User: An exposed valine, ringed by binder side chains, marks this site on phospholipase D from Clostridia. The target sequence is: MIEILVTGEKLVGKGIRSLGTVIEELIVSATDEIHVAAYLITSTTLVDLLAGAAGRGIRVYVVVNDLGEQPAGVREKLLAAVKKFEHFTVREFSRRNKGVLHAKVLVVDRNKAVVGSANFTYSGMTEGNYEIAVLLEGREAAIIARIIEEL

The starting minibinder is: NRDLSESEFRAIYSVHISASKAIPTAGEEGLEEIIARLRRFRRFLAEVERDARRAGASRSQRKRIRNARGYAEYLLESAREALREAREARRRR

Folding the sequences together gives this model.
Amino acid sequence: MIEILVTGEKLVGKGIRSLGTVIEELIVSATDEIHVAAYLITSTTLVDLLAGAAGRGIRVYVVVNDLGEQPAGVREKLLAAVKKFEHFTVREFSRRNKGVLHAKVLVVDRNKAVVGSANFTYSGMTEGNYEIAVLLEGREAAIIARIIEEL
Amino acid sequence: NRDLSESEFRAIYSVHISASKAIPTAGEEGLEEIIARLRRFRRFLAEVERDARRAGASRSQRKRIRNARGYAEYLLESAREALREAREARRRR
């Protein structure tokens, strides 16, 4: 199954769901695990939701390109979550690899994935930018989760 | 049908999301209000879980409801901790 998601005031509300709303709902709905591959995270709300998932026993795997390039508030919250929960993992792609991790991907329970143009920023997930993404449900989400684990 | 709809789960999830966004920026009075709301929400979810069990809801449904109640409990504990910290900070003045 594939659903088109958008951000941008002119696009939302014509039977097309908001990317930011769907990302938040997916994280809250998780029952087993969450995978995130991100270039840039500036949304402290997103990190709080991920930490909350870990707080209720959900395994959380985050890979970013470079922690030093994330805003201090986001970096601090990610590191605090790693310290607090043994099942919350953050990895840096740039420490182990040449090139740049530029993915913007969320996978929940190896069954649902959001893939799109938006960084995990307030403007990329809400009304500030015009972004397009897909929500896919099925076996392809498990493949994407395995890819993220190899990053 | 005994199972909750996706619309009903989205309504439940909206409460978790709203509370999660409010806790980091709330003051003492705001946190007291959030705690009261989360206590009512937790009671509601406990009733939903009990009703689902009595009605023979699927294992998948019961797992989702149990998970939703657990998250409400986590948020309640987070709000209580935030309130304790705010009260301690005021006591030091």

How do they meet?

Reply: All structures and binding verdicts here come from predictions of the interface, not from measurement. That valine is the target's Val28, touched by Tyr13, His16 and Ile17 from the binder's first helix and Tyr71 from its third. On the flanks, the binder's Arg10, Lys21 and Lys63 form salt bridges with the target's Glu25, Glu24 and Asp32, respectively. Each trial makes one replacement in the parent sequence, meaning the best design so far.

User: Is predicted binding to the target enhanced by V15T?

Reply: No, it is essentially unaltered. Position 15 lies in the first helix, and neither valine nor the similarly shaped threonine makes lasting contact with the target. The parent sequence keeps Val15.

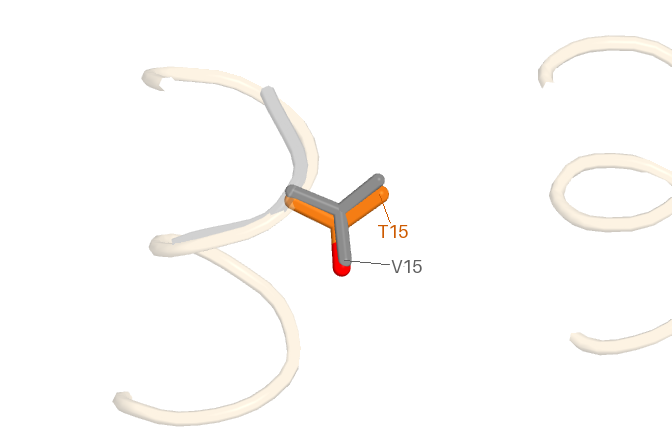
V15T, with no target residue near enough to draw; close-ups show the old side chain in gray, the new in orange and target residues in blue. Dashes in these pictures mark polar contacts in a single prediction; some don't hold up in repeat predictions, and the text doesn't count them.

User: Briefly: N67T and binding?

Reply: No real effect is predicted. Asn67, in the third helix, rests against the target's Thr31 and hydrogen-bonds to the backbone of Ala30. Threonine keeps only the Thr31 contact, which suggests the hydrogen bond adds little. Asn67 stays.

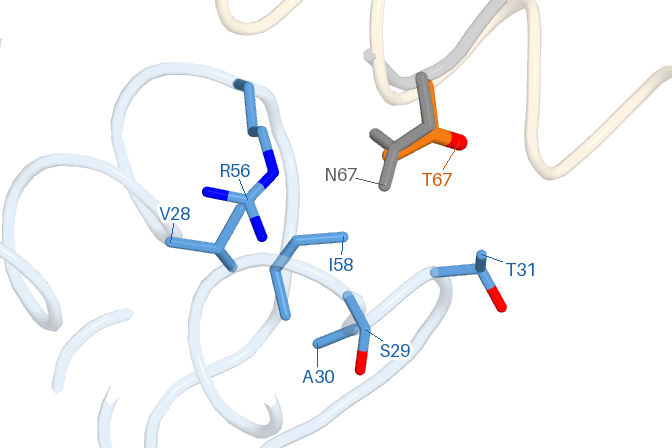
N67T beside the target's Ala30, Thr31, Arg56 and Ile58.

User: In deciding what to keep, should we expect Y13N to bind worse than the parent sequence?

Reply: Yes, far worse in the prediction. Tyr13 covers the target's Val28 and Ser29, whereas asparagine touches Arg56, with the binder in a different pose. A small polar group probably cannot replace the ring's broad surface, and the replacement is dropped.

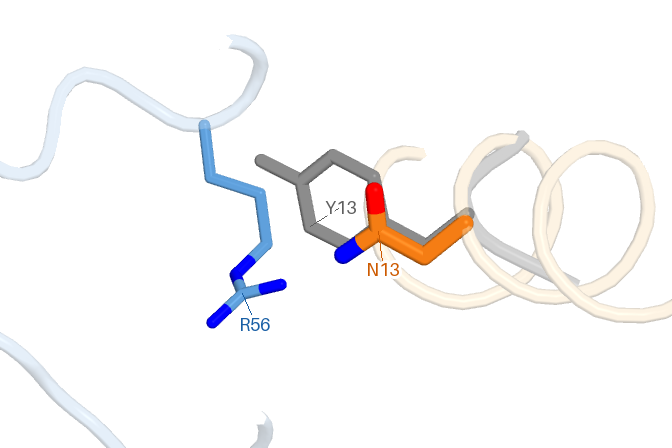
Y13N near the target's Arg56, with the old binder laid onto the new pose.

User: Where does N67L stand relative to the parent sequence?

Reply: Far ahead in predicted binding. Leucine gives up the hydrogen bond to the target's Ala30, keeps Thr31 and reaches Ile58. The binder's Lys63 also gains a hydrogen bond to the Thr31 backbone. The likely benefit is nonpolar packing against Ile58, which neither asparagine nor threonine achieves. Leu67 enters the parent sequence.

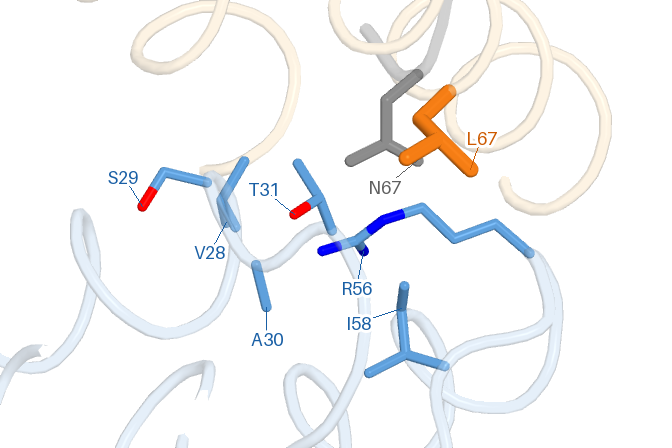
N67L among the target's Ala30, Thr31, Arg56 and Ile58.

User: Does K63Y enhance predicted binding?

Reply: No, it is about the same. At this third-helix position, tyrosine retains lysine's packing and backbone hydrogen bond with the target's Thr31 but loses the salt bridge to Asp32. That charge pair appears dispensable, though Lys63 remains in place.

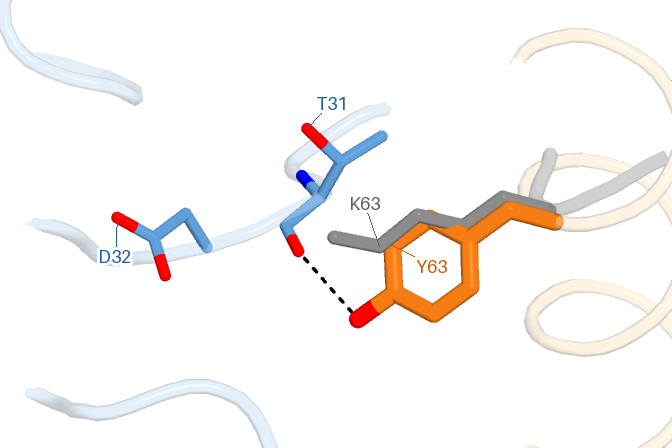
K63Y beside the target's Thr31 and Asp32.

User: In brief, what does L67Q do to binding?

Reply: It greatly impairs modelled binding. Glutamine still touches the target's Thr31 but loses Ile58, and the binder's Lys63 lets go of both Thr31 and Asp32. A polar amide seems a poor partner for the isoleucine, so Leu67 stays.

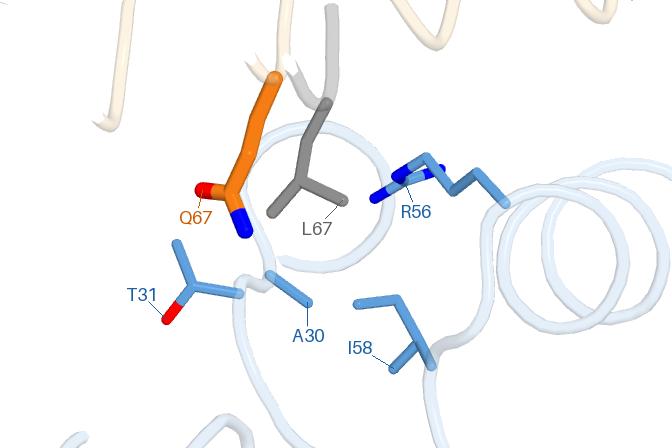
L67Q with the target's Ala30, Thr31, Arg56 and Ile58.

User: Should R64N bind worse than the parent sequence?

Reply: Yes, it is predicted to bind worse. Arginine and asparagine at this third-helix position both only graze the target's Thr31, so the contacts do not explain the loss. Arg64 is retained.

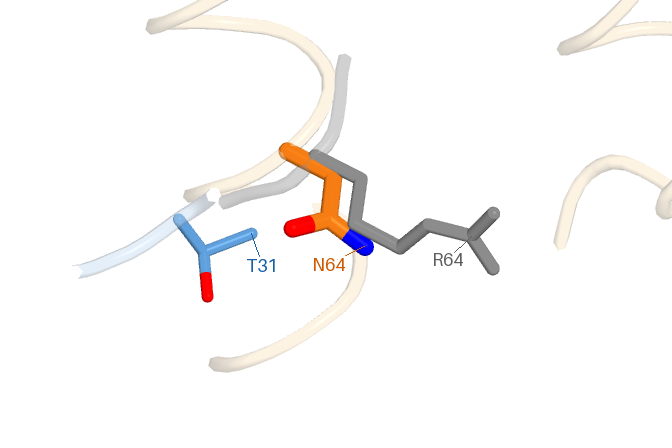
R64N near the target's Thr31.

User: Where does Y71D fall against the parent sequence?

Reply: Far behind in computed binding. Tyr71 lies across the target's Val28, Gly52 and Arg56. Aspartate touches only Arg56, forming a salt bridge with it. That charge pair apparently cannot repay the loss of a ring covering the valine and glycine, and Tyr71 stays.

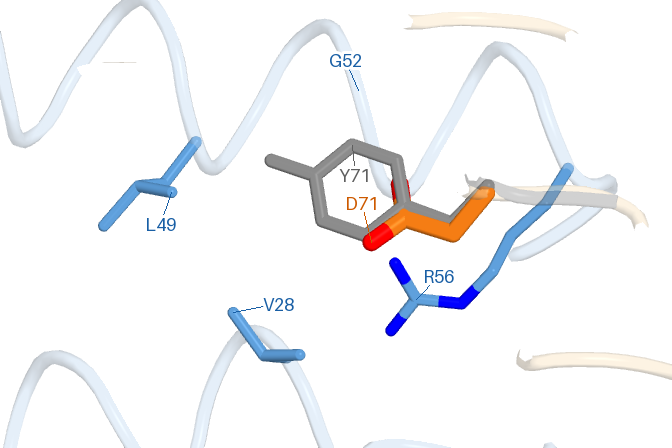
Y71D with the target's Val28, Leu49, Gly52 and Arg56.

User: Is binding expected to be enhanced by Y74K?

Reply: No, it is predicted to be greatly diminished. Tyr74, in the third helix, rests on the target's Gly52 and Gly55. Glycines leave the backbone exposed, a surface that plausibly suits a flat ring better than a flexible, charged chain. The lysine variant has no reliable placement, so its contacts are unknown. Tyr74 is kept.

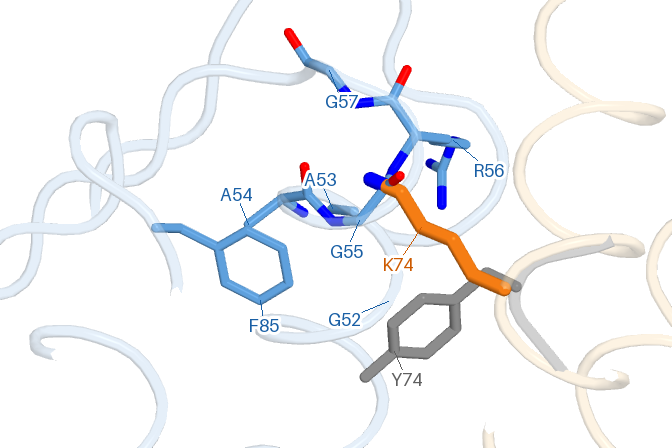
Y74K near the target's Gly52, Gly55 and Arg56, with the variant laid onto the earlier design's pose.

User: Briefly: Y71I and binding?

Reply: It sharply impairs predicted binding. The tyrosine's fit against the target's Val28, Gly52 and Arg56 gives way to an uncertain pose. Isoleucine is nonpolar but shorter and branched, so reach and flatness probably matter as well as hydrophobicity. The parent sequence is unchanged.

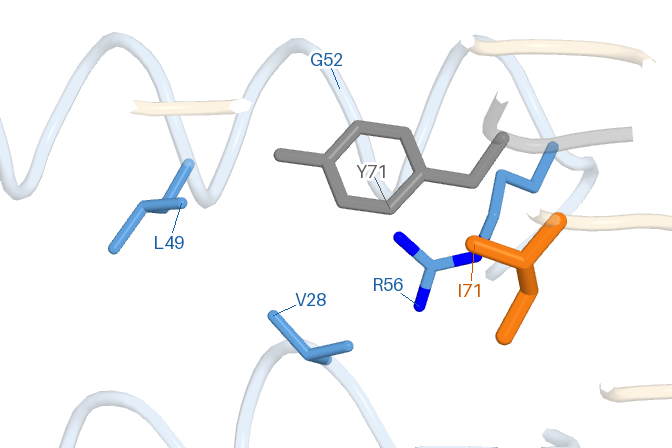
Y71I with the target's Val28, Leu49, Gly52 and Arg56.

User: When choosing designs, should we expect Y71E to bind worse than the parent sequence?

Reply: Yes, it is modelled as far worse. Where tyrosine spans the target's Val28, Gly52 and Arg56, glutamate holds no stable contact, not even the salt bridge aspartate makes. This again points to the ring's value, and Tyr71 remains.

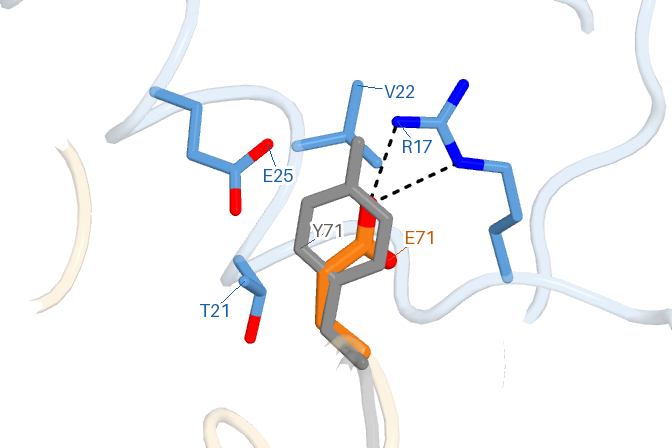
Y71E with the target's Arg17, Thr21, Val22 and Glu25, the old binder laid onto the new pose.

User: How does Y13D stand relative to the parent sequence?

Reply: Behind it in predicted binding. As with asparagine, the binder adopts another pose, and position 13 trades the target's Val28 and Ser29 for Arg56. The loss is smaller than with asparagine, perhaps because a negative charge suits the nearby arginine, although no salt bridge appears. Tyr13 stays.

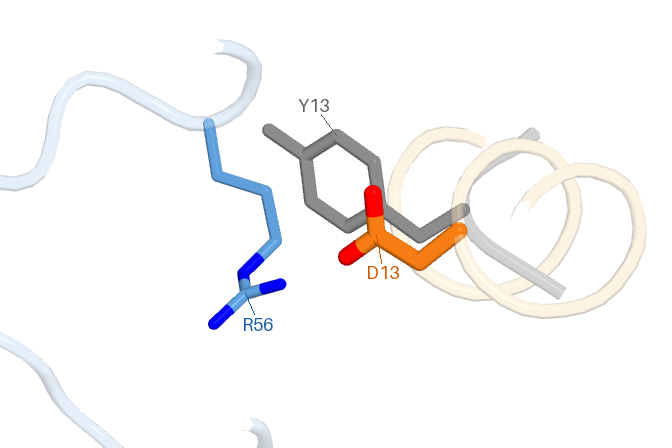
Y13D near the target's Arg56, with the old binder laid onto the new pose.

User: Does L67R enhance modelled binding?

Reply: No, it is much diminished. Arginine touches the target's Thr31 and hydrogen-bonds to its backbone, while the binder's Lys63 loses its own bond to that backbone. The Ile58 contact also goes, so the result looks like one hydrogen bond exchanged for another at the cost of nonpolar packing. Leu67 is retained.

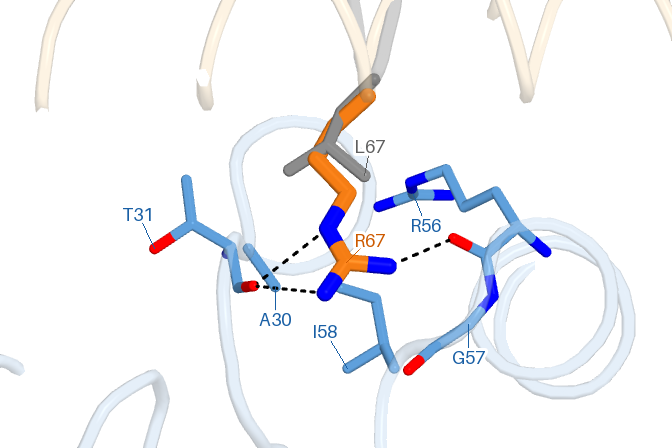
L67R among the target's Ala30, Thr31, Arg56 and Ile58.

User: In short, Y13V and binding?

Reply: A large impairment is predicted. Valine keeps the contact with the target's Val28 but misses Ser29, and the binder's Lys63 loses its salt bridge to Asp32. Since K63Y sheds that bridge at no evident cost, the missing ring is the likelier cause. The replacement is set aside.

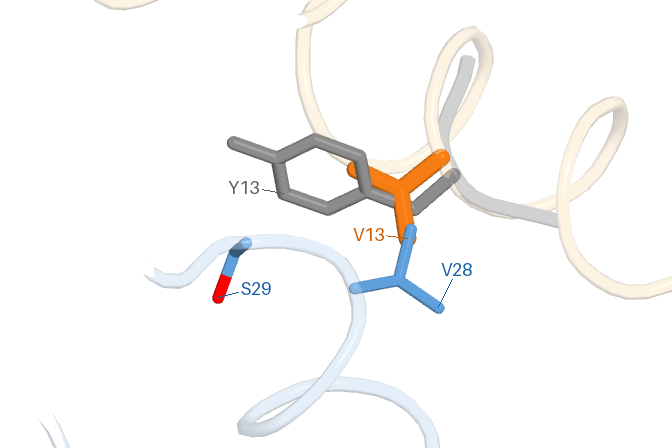
Y13V beside the target's Val28 and Ser29.

User: Should S20T be expected to bind worse than the parent sequence?

Reply: No, it is predicted to bind better. Ser20, in the first helix, only brushes the target's Asp48 and Leu49, while threonine settles against both. Its extra methyl group probably fills a small gap without sacrificing the hydroxyl. Thr20 joins Leu67 in the parent sequence.

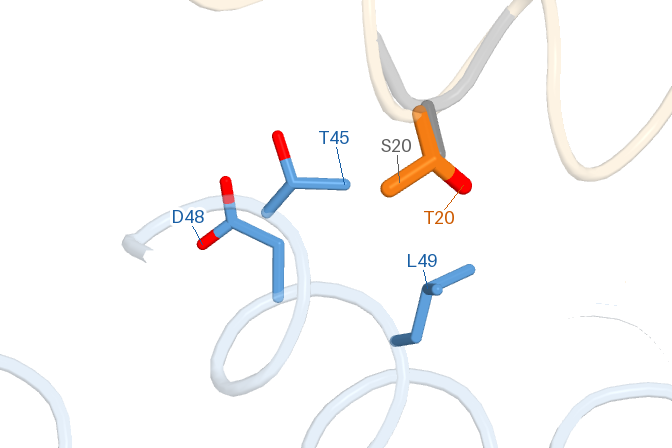
S20T with the target's Thr45, Asp48 and Leu49.

User: Where does Y13R stand against this parent sequence?

Reply: Far behind in computed binding. Arginine touches the target's Val28 and hydrogen-bonds to its backbone, but loses Ser29 and brings a positive charge up against Arg56. The binder shifts: its Phe9 meets the target's Arg56, and its Leu67 meets Gly55 and Phe85. Meanwhile its Ile17 leaves the target's Glu24, its Lys21 leaves Thr45, and its Lys63 loses the hydrogen bond to Thr31. Repulsion may compound the loss of the ring. Tyr13 stays.

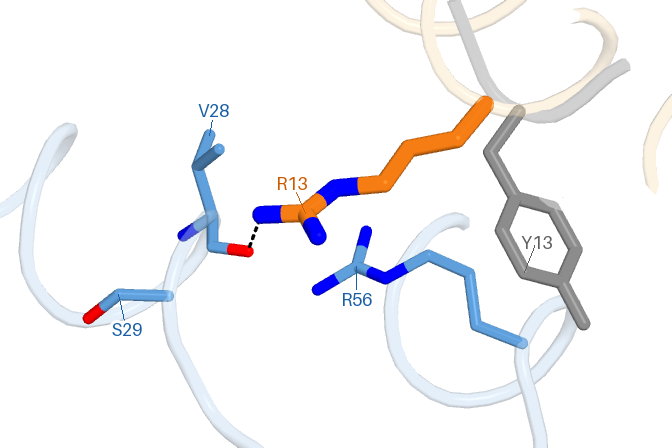
Y13R with the target's Val28, Ser29 and Arg56, the old binder laid onto the new pose.

User: Is predicted binding enhanced by I17Y?

Reply: No, it is strongly diminished. Ile17, in the first helix, nestles against the target's Glu24, Glu25 and Val28. The tyrosine variant yields no dependable pose, so crowding by the larger ring is only a plausible guess. Ile17 is kept.

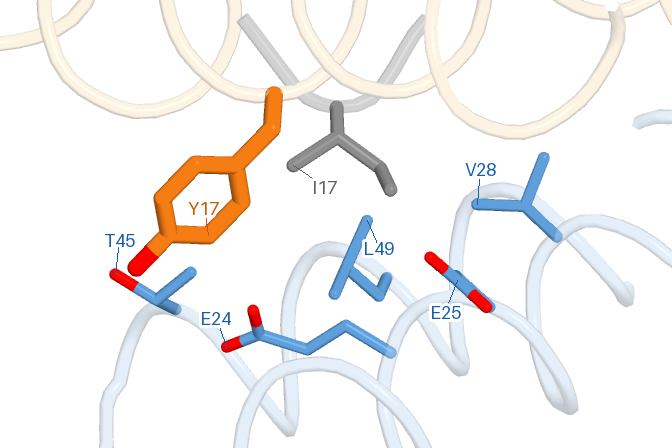
I17Y among the target's Glu24, Glu25, Val28, Thr45 and Leu49.

User: Briefly: L67S and binding?

Reply: It impairs predicted binding. In the current parent sequence, Leu67 lies against the target's Thr31, Arg56 and Ile58. Serine exchanges this packing for hydrogen bonds to Arg56 and the Ala30 backbone. The binder's Lys63 also loses its hydrogen bond to the target's Thr31, and its Tyr74 slips off Ala51. The new polar bonds seem not to compensate, and Leu67 stays.

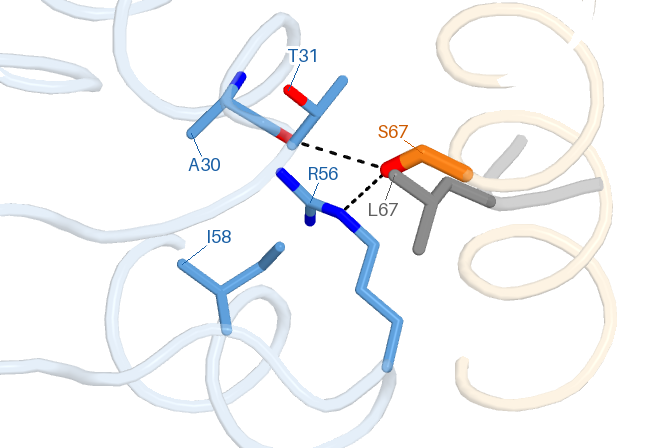
L67S with the target's Ala30, Thr31, Arg56 and Ile58.

User: Which design is best overall?

Reply: The one carrying N67L and S20T, which is predicted to bind far better than the starting design and has a confidently modelled interface. Its sequence is: NRDLSESEFRAIYSVHISATKAIPTAGEEGLEEIIARLRRFRRFLAEVERDARRAGASRSQRKRIRLARGYAEYLLESAREALREAREARRRR

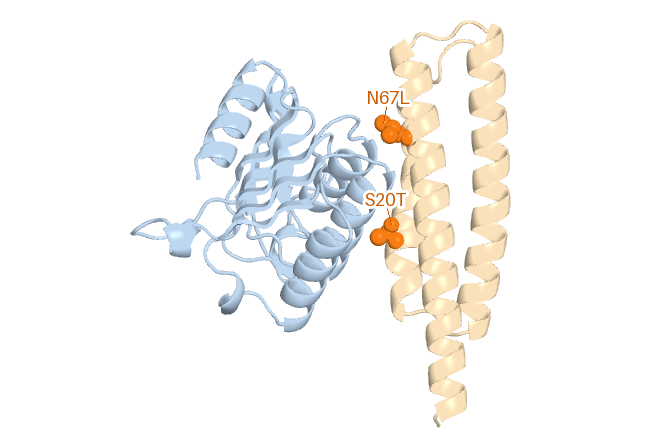
The final complex, with the target in pale blue, the binder in pale orange and the side chains that differ from the start as orange spheres.

User: What does this target want from a binder?

Reply: The predictions favor close packing around the target's Val28 and the neighboring glycine-bearing helix. Tyrosine is preferred over every alternative tried at binder position 13, on the target's Val28 and Ser29; at 71, across Val28, Gly52 and Arg56; and at 74, over Ala51, Gly52 and Gly55. Other aromatic residues are untested at these positions.

Elsewhere, they favor more compact side chains: isoleucine at binder position 17 against the target's Val28, leucine at 67 reaching Ile58, and threonine at 20 against Asp48 and Leu49. Binder positions 15 and 63 tolerate the replacements tried, while Arg64 is preferred to asparagine for unclear reasons. The salt bridges from the binder's Arg10 and Lys21 persist, but no trial tests their value.

The predictions argue against shrinking or charging the tyrosines, putting a bulky ring at 17, or making 67 polar. At these central positions, a new hydrogen bond or salt bridge does not make up for lost packing in any variant modelled.